# Side-chain edits to a minibinder against a Streptomyces ANTAR domain protein

The surface covered by the binder was a largely helical face of an ANTAR domain-containing protein from Streptomyces. Small glycine and alanine residues lay at its centre, flanked by isoleucines, with polar and charged side chains around the rim. The binder, a 70-residue miniprotein, met this face with its first and third helices.

Target sequence: MDTPPAQCPRETEQPADTMEALREQVGQLQQAVRAHAPVDQAIGALIAIGRMSPEEGWDVLREVSMNTNIKLRDVAHLVIEGARTGRFDNRLRGALSDRLHTFGHPSE

Starting binder sequence: PSPFEEAKARVLDAARYALEKTDLSEEEKRRLIALAEREVYRLRAQGLSEDQIAARAFGFFIQELERALA

Backbone model:
């Protein structure tokens, strides 16, 4: 293993292992991005429906998470479901009552 | 701005926020924003209140975003 890669670095035993490592790293990065998507979607719902700034939306999600002992991502899922169906989970009350209960979705 | 224009702005701002950290192309992000805007106008034509427009247009946007991310 003394000669540097003079001609074809792709002929070293590197390509298959490197591609597999890159695919795994890409997969882990994509999973991390998807893990944050519910929080961003929930903040979007709070902006559109709750008339909040993004910063207010973050604060509300954190407050609900702390007061209910529900993980932040799970709070985000509850917010998204409420926005989609028009029926917000009772655990979202307290911090959201004035801003969200006024948007009760009528029937579809 | 009118209550309708405010509701439209909230939906589009919310959609941009939800899209910002996705790995979708800029073309796909523009397509999804356009879908949300068309839905806002479609719901207005149905006579829904501005709050109903915002909720349902954003809900529709979320469904389309989830399909694009699948």
């Amino acid at each position: 293993m003394d000669t540097p890669p003079a001609q074809c670095p792709r002929e070293t035993e590197q390509p298959a292992d490197t591609m597999e490592a890159l695919r795994e790293q890409v997969g882990q990065l994509q999973q991390a991005v998807r893990a944050h998507a519910p929080v961003d979607q929930a903040i979007g719902a709070l902006i559109a429906i709750g008339r909040m700034s993004p910063e207010e939306g973050w604060d509300v999600l954190r407050e609900v998470s702390m007061n209910t002992n529900i993980k932040l991502r799970d709070v985000a899922h509850l917010v998204i479901e409420g926005a989609r169906t028009g029926r917000f989970d009772n655990r979202l009350r307290g911090a959201l009552s004035d801003r969200l209960h006024t948007f009760g979705h009528p029937s579809e | 701005p009118s209550p309708f224009e405010e509701a439209k702005a909230r939906v589009l701002d919310a959609a941009r926020y939800a899209l910002e950290k996705t790995d979708l192309s800029e073309e796909e992000k523009r397509r999804l924003i356009a879908l949300a805007e068309r839905e806002v106008y479609r719901l207005r034509a149905q006579g829904l209140s501005e709050d109903q427009i915002a909720a349902r247009a954003f809900g529709f946007f979320i469904q389309e975003l989830e399909r694009a991310l699948a």

Each design was made from the running best and compared with it. All structures and effects reported here were computed, and none was confirmed by experiment.

## Helix 1 and the rim around target R51

Y17->R was predicted to be strongly deleterious. In the starting design, binder Y17 on helix 1 lay against target D40, I43, I47 and P54 and hydrogen-bonded to target W58. With arginine there, the binder could not be placed reliably. A flexible, charged side chain was probably a poor substitute for a flat ring on this mostly nonpolar patch, even with the acidic D40 nearby.

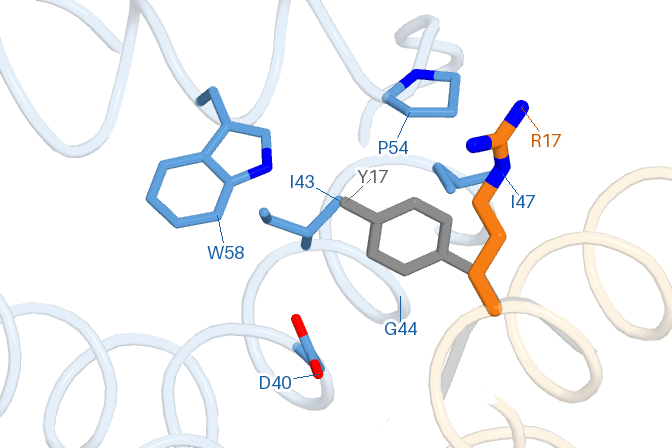
Binder Y17->R laid onto the earlier pose near target D40, I43, I47, P54 and W58, with the old side chain in gray, the new one in orange and target residues in blue. Here and below, any dashes link polar atoms that lie close in one sampled model; a bond that most other predictions lack is treated as absent in the text.

V11->L gave a poorer predicted binder. Binder V11, also on helix 1, only grazed target A48, and the longer leucine found no consistent partner. Across the interface, binder Q52 lost its contact with target P106. The extra bulk added no packing, but the contacts did not clearly explain the decline.

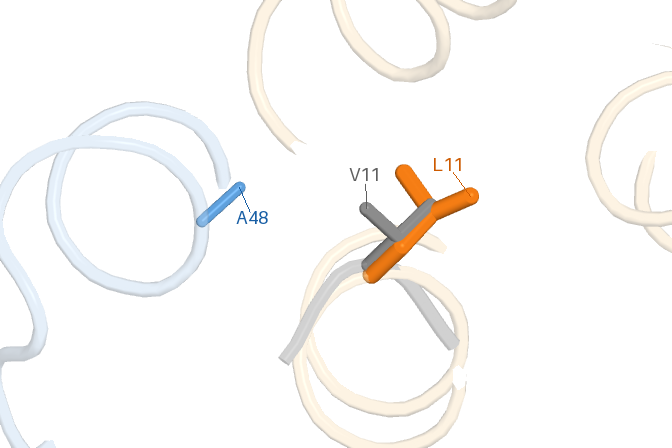
Binder V11->L beside target A48.

With R10->I, predicted binding was much weaker. Binder R10 on helix 1 had hydrogen-bonded to the backbone of target A48 and rested against target R51, despite their shared positive charge. Isoleucine removed that repulsion but left no dependable model of the complex. Its short, branched side chain may have lacked the reach to cover this edge of the site.

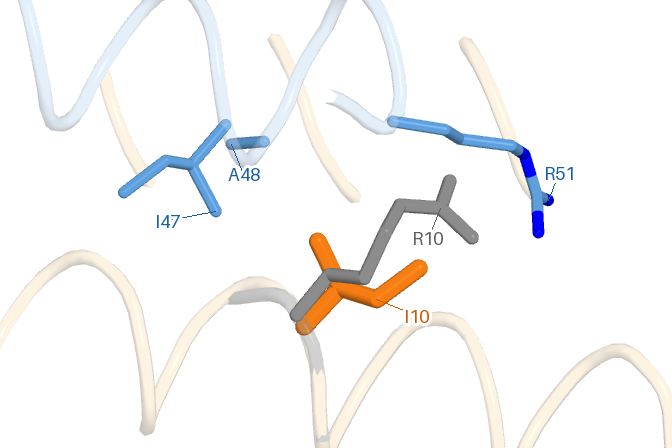
Binder R10->I with target I47, A48 and R51.

D51->L was predicted to be highly damaging. Binder D51 on helix 3 had formed a salt bridge with target R51, whereas leucine settled against target I49 and G104. Binder A18 also lost contact with target Q41, as did binder Q52 with target P106. The new nonpolar packing apparently could not make up for removing a carboxylate from this polar rim.

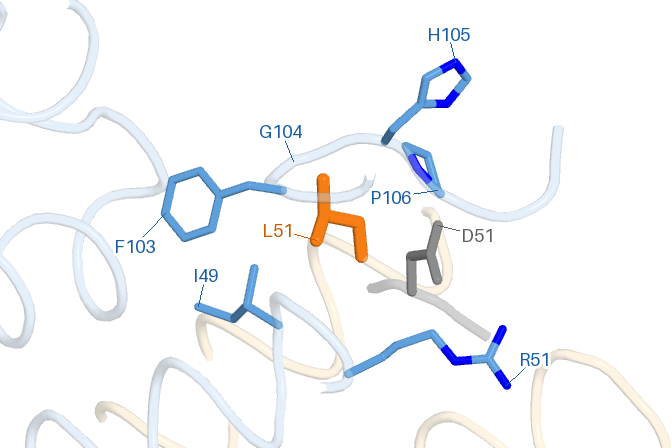
Binder D51->L among target I49, R51, F103 and G104.

Y17->R + D51->I was predicted to bind far worse. The pair removed both the binder's aromatic ring on the target I43 and I47 patch and its salt-bridge partner for target R51, and no credible complex emerged. Because Y17->R had done as much alone, the effect of the isoleucine could not be separated out.

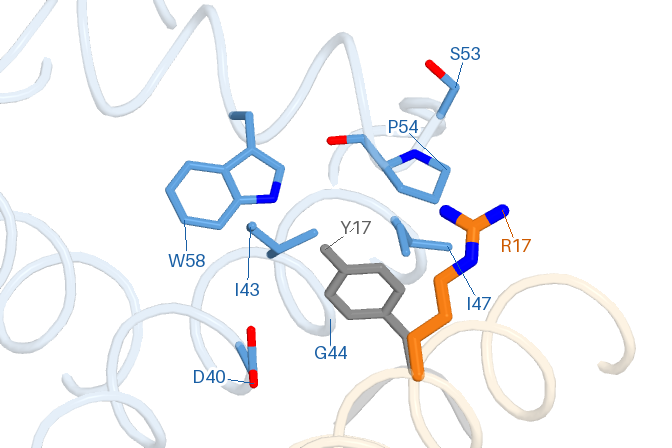
Binder Y17->R from the paired edit, overlaid on the earlier pose with target D40, I43, I47, P54 and W58.

## The face from target D40 to A48

Predicted binding was far weaker after I62->Y. Binder I62 on helix 3 had leaned on target Q41, and with tyrosine in its place the binding mode became uncertain. The space near target Q41, I80 and R84 may have suited a compact aliphatic group better than a long, rigid ring.

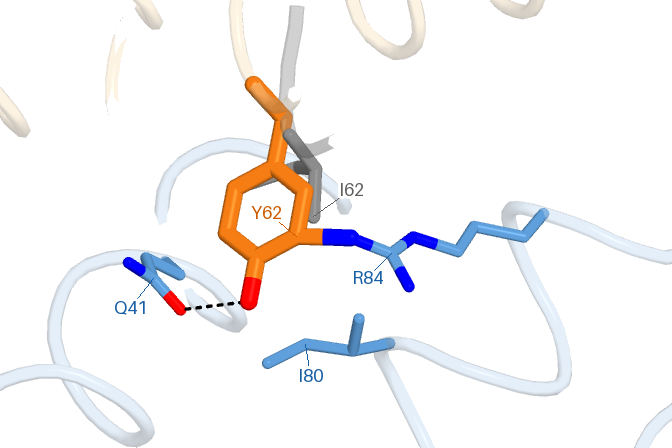
Binder I62->Y near target Q41, I80 and R84.

Y17->E was predicted to be severely deleterious, and the binder again had no well-defined position. Glutamate gave up the ring's packing on target I43, I47 and P54 and would have brought a negative charge close to target D40. Since both charges had fared badly at binder position 17, the loss of aromatic surface was the likeliest common cause.

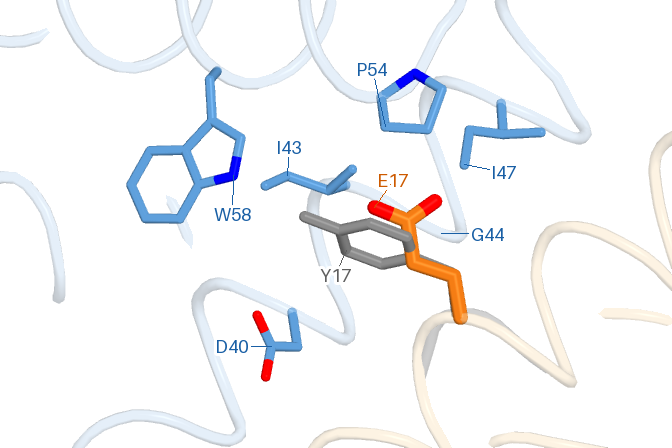
Binder Y17->E superimposed on the earlier pose beside target D40, I43, I47, P54 and W58.

R10->E + K21->R + F58->K produced a much poorer predicted binder, with no trustworthy docked structure. Binder F58 on helix 3 had covered target G44, A45 and A48, while binder K21 on helix 1 only brushed target V33 and D40. Glutamate at position 10 could in principle have paired with target R51, but lysine at 58 would have put a charge on the nonpolar centre. That was a plausible liability, although no edit was tested alone.

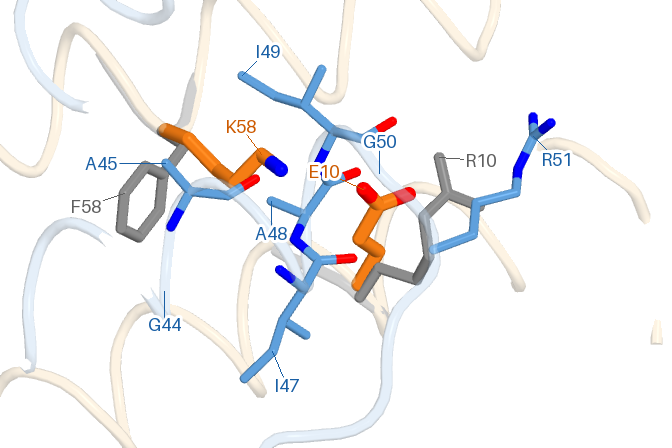
Binder F58->K and R10->E laid onto the earlier pose, with target G44, A45, A48 and R51.

A18->V was predicted to be beneficial and became the running best. Like the alanine before it, valine on binder helix 1 touched target Q41, and binder K21 now rested on target D40. Binder Q52 and L65 lost their contacts with target P106 and Q41, respectively, and the salt bridge from binder E66 to target R84 disappeared. The somewhat larger side chain may have filled the space beside Q41 more snugly, though the contacts alone did not account for the gain.

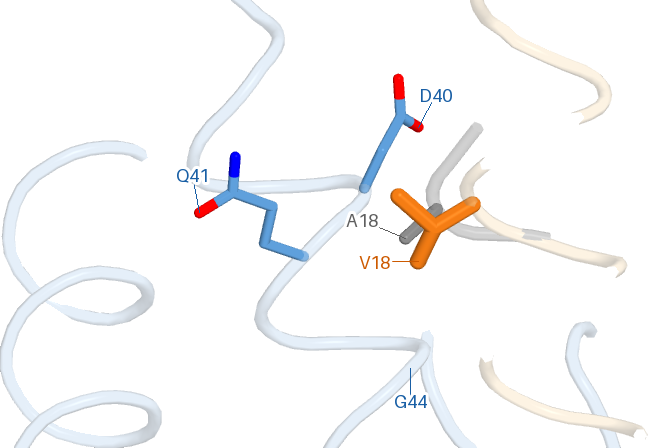
Binder A18->V next to target D40, Q41 and G44.

R10->M + V11->M + F58->M was predicted to bind much worse than the new running best. Binder M10 still touched target R51 but lost the arginine's packing and backbone hydrogen bond at target A48. Binder M11 reached A48, M58 covered the same target residues as phenylalanine had, and Y17 lost contact with target D40. Flexible methionines may have held this shallow surface less firmly, but the loss could not be assigned to any one of them.

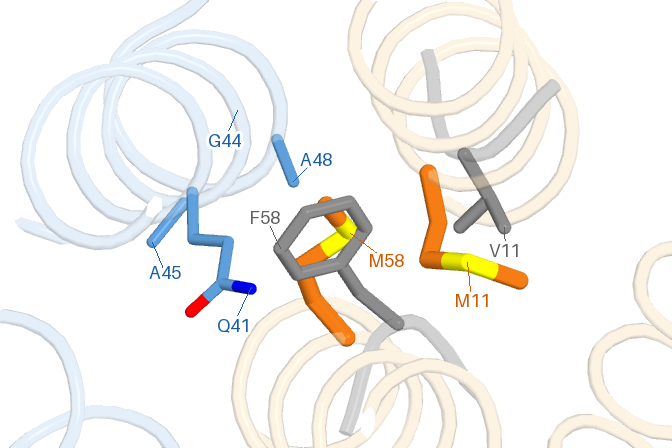
Binder F58->M and V11->M facing target Q41, G44, A45 and A48.

Y17->R, now on the V18 background, was again predicted to be highly damaging. The binder's tyrosine had still spanned target D40, I43, I47 and P54, and its replacement left the complex poorly defined. Valine at the neighbouring position evidently did not make the ring dispensable.

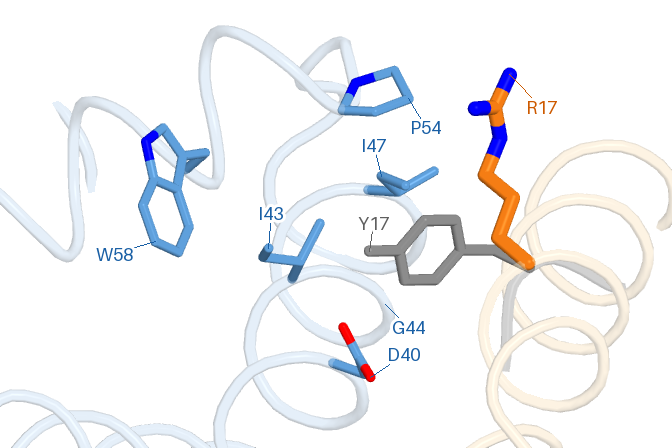
Binder Y17->R with target D40, I43, I47, P54 and W58.

Y17->R + F58->Y was predicted to bind worse than the running best, although by less than Y17->R alone. Binder R17 kept only the contact with target P54, and binder A14 lost touch with target A48. Binder Y58 retained the packing on target G44, A45 and A48, extended it to Q41 and hydrogen-bonded to the Q41 backbone. As this design differed from the preceding one only at position 58, the added hydroxyl appeared to offset part of the arginine's cost.

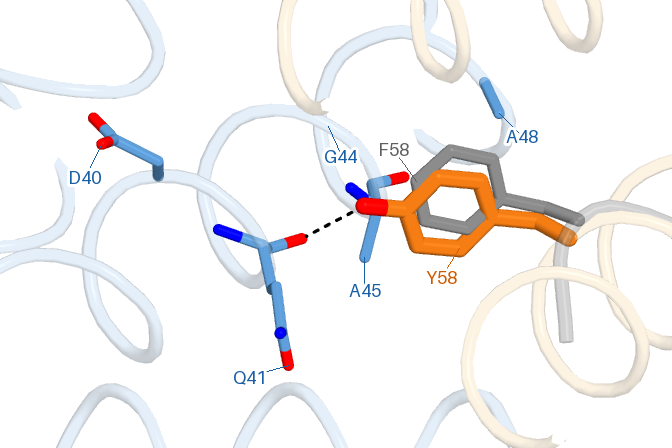
Binder F58->Y from the paired edit, over target Q41, G44, A45 and A48.

## Helix 3 and the borders of the site

For K21->N + F58->I + E66->F, predicted binding was far weaker and the binder's placement was unresolved. The edits shortened the binder lysine that lay on target D40, removed the ring over target G44, A45 and A48, and put a large nonpolar group at a helix 3 position that only skimmed target Q41. Branched isoleucine may have fitted the flat centre poorly, but any of the edits could have contributed.

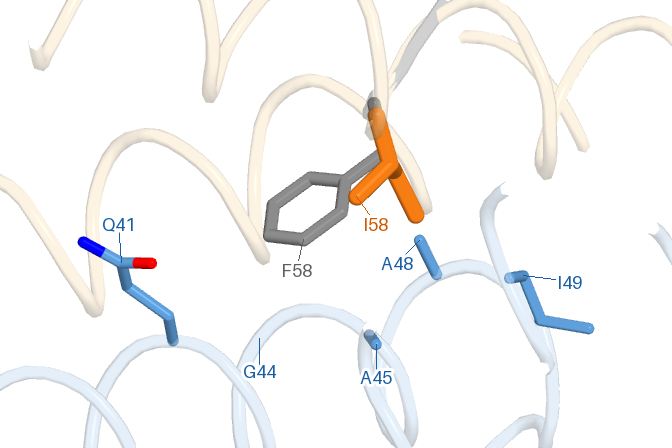
Binder F58->I overlaid on the earlier pose near target Q41, G44, A45 and A48.

F58->Y + Q63->N + L69->E was predicted to be advantageous, and all three edits were carried forward. Binder Y58 preserved the packing on target G44, A45 and A48 and added hydrogen bonds to the backbone of target Q41 and A45. Binder Q63 had made no lasting contact in the running best, whereas N63 hydrogen-bonded to target R84, and binder E66 regained its salt bridge to that arginine. Neither leucine nor glutamate at position 69 consistently engaged the target. The new polar contacts offered a likely explanation, although the share of each edit was unknown.

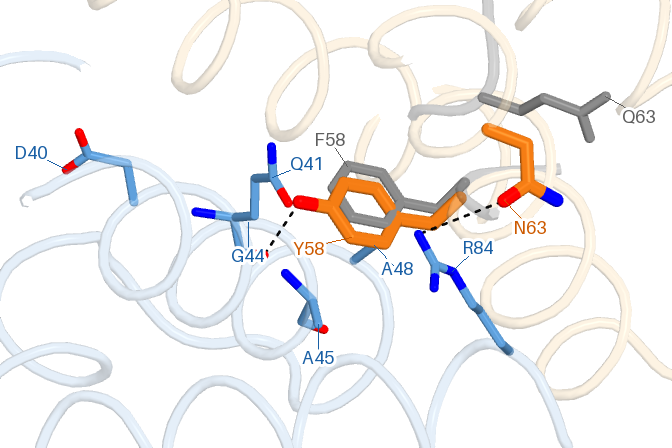
Binder F58->Y and Q63->N with target Q41, G44, A45, A48 and R84.

R10->W + V18->T yielded a better predicted binder and became the running best. Binder W10 gave up the arginine's contacts with target A48 but lay against target I47 and R51, while binder T18 kept valine's contact with target Q41. On helix 3, binder Q52 gained packing and a backbone hydrogen bond at target G86, and A55 reached target A83, although Y58 lost its hydrogen bond to target A45. A broad, uncharged ring could plausibly cover the I47 and R51 edge better than isoleucine or methionine, without arginine's repulsion. The two edits were not tested separately.

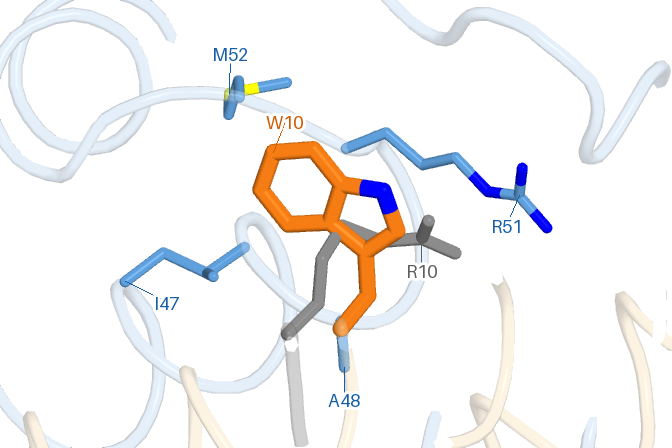
Binder R10->W beside target I47, A48, R51 and M52.

G59->S + I62->W was predicted to be strongly deleterious and gave no reliable arrangement of the two chains. Binder G59 on helix 3 had sat just within reach of target A83 and R84, with binder I62 against target Q41. Both edits added volume to this region. Crowding by tryptophan would agree with the result for I62->Y, but the serine could also have interfered.

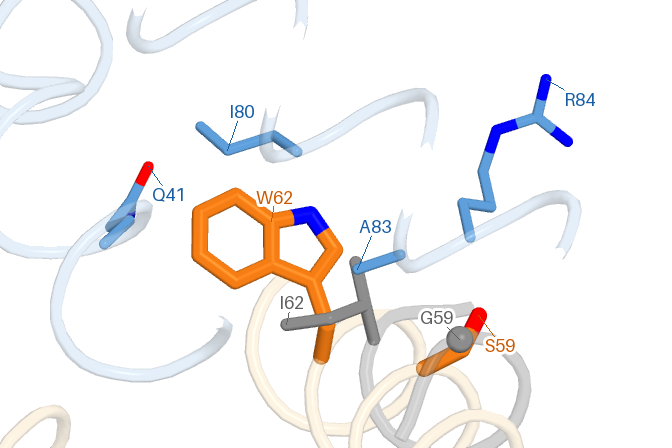
Binder I62->W and G59->S near target Q41, I80, A83 and R84.

## The complete interface

The best design overall carried R10->W + A18->T + F58->Y + Q63->N + L69->E, with position 18 having passed through valine. It was predicted to bind far better than the starting design, and its interface was modelled with confidence.

Final binder sequence: PSPFEEAKAWVLDAARYTLEKTDLSEEEKRRLIALAEREVYRLRAQGLSEDQIAARAYGFFINELERAEA

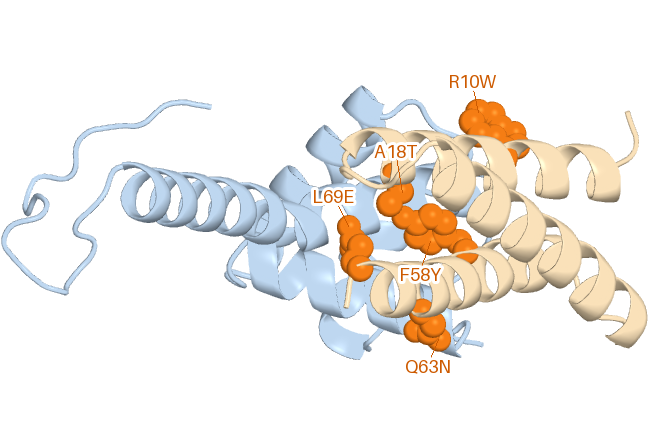
The final complex, with the target in pale blue, the binder in pale orange and the side chains that differ from the start as orange spheres.

The predictions favored aromatic rings across this shallow face: binder Y17 on target I43, I47 and P54, Y58 over target G44, A45 and A48 with its hydroxyl reaching the Q41 backbone, and W10 against target I47 and R51. Compact side chains were favored beside target Q41, namely valine or threonine at binder position 18 and isoleucine at 62. Binder A14 and A55, which were never edited, completed the nonpolar packing.

At the rim, the predictions favored polar partners. In the final model, binder N63 and E66 engaged target R84, Q52 bonded to the backbone of target G86, and E6 paired with target R51. Binder D51 now hydrogen-bonded to target T102 and lay against F103.

The clearest features to avoid, by these predictions, were a charge at binder position 17, isoleucine at 10, leucine at 11 or 51, and a large ring at 62. Nonaromatic residues at 58 also appeared only in poorer predicted binders, though always alongside other edits.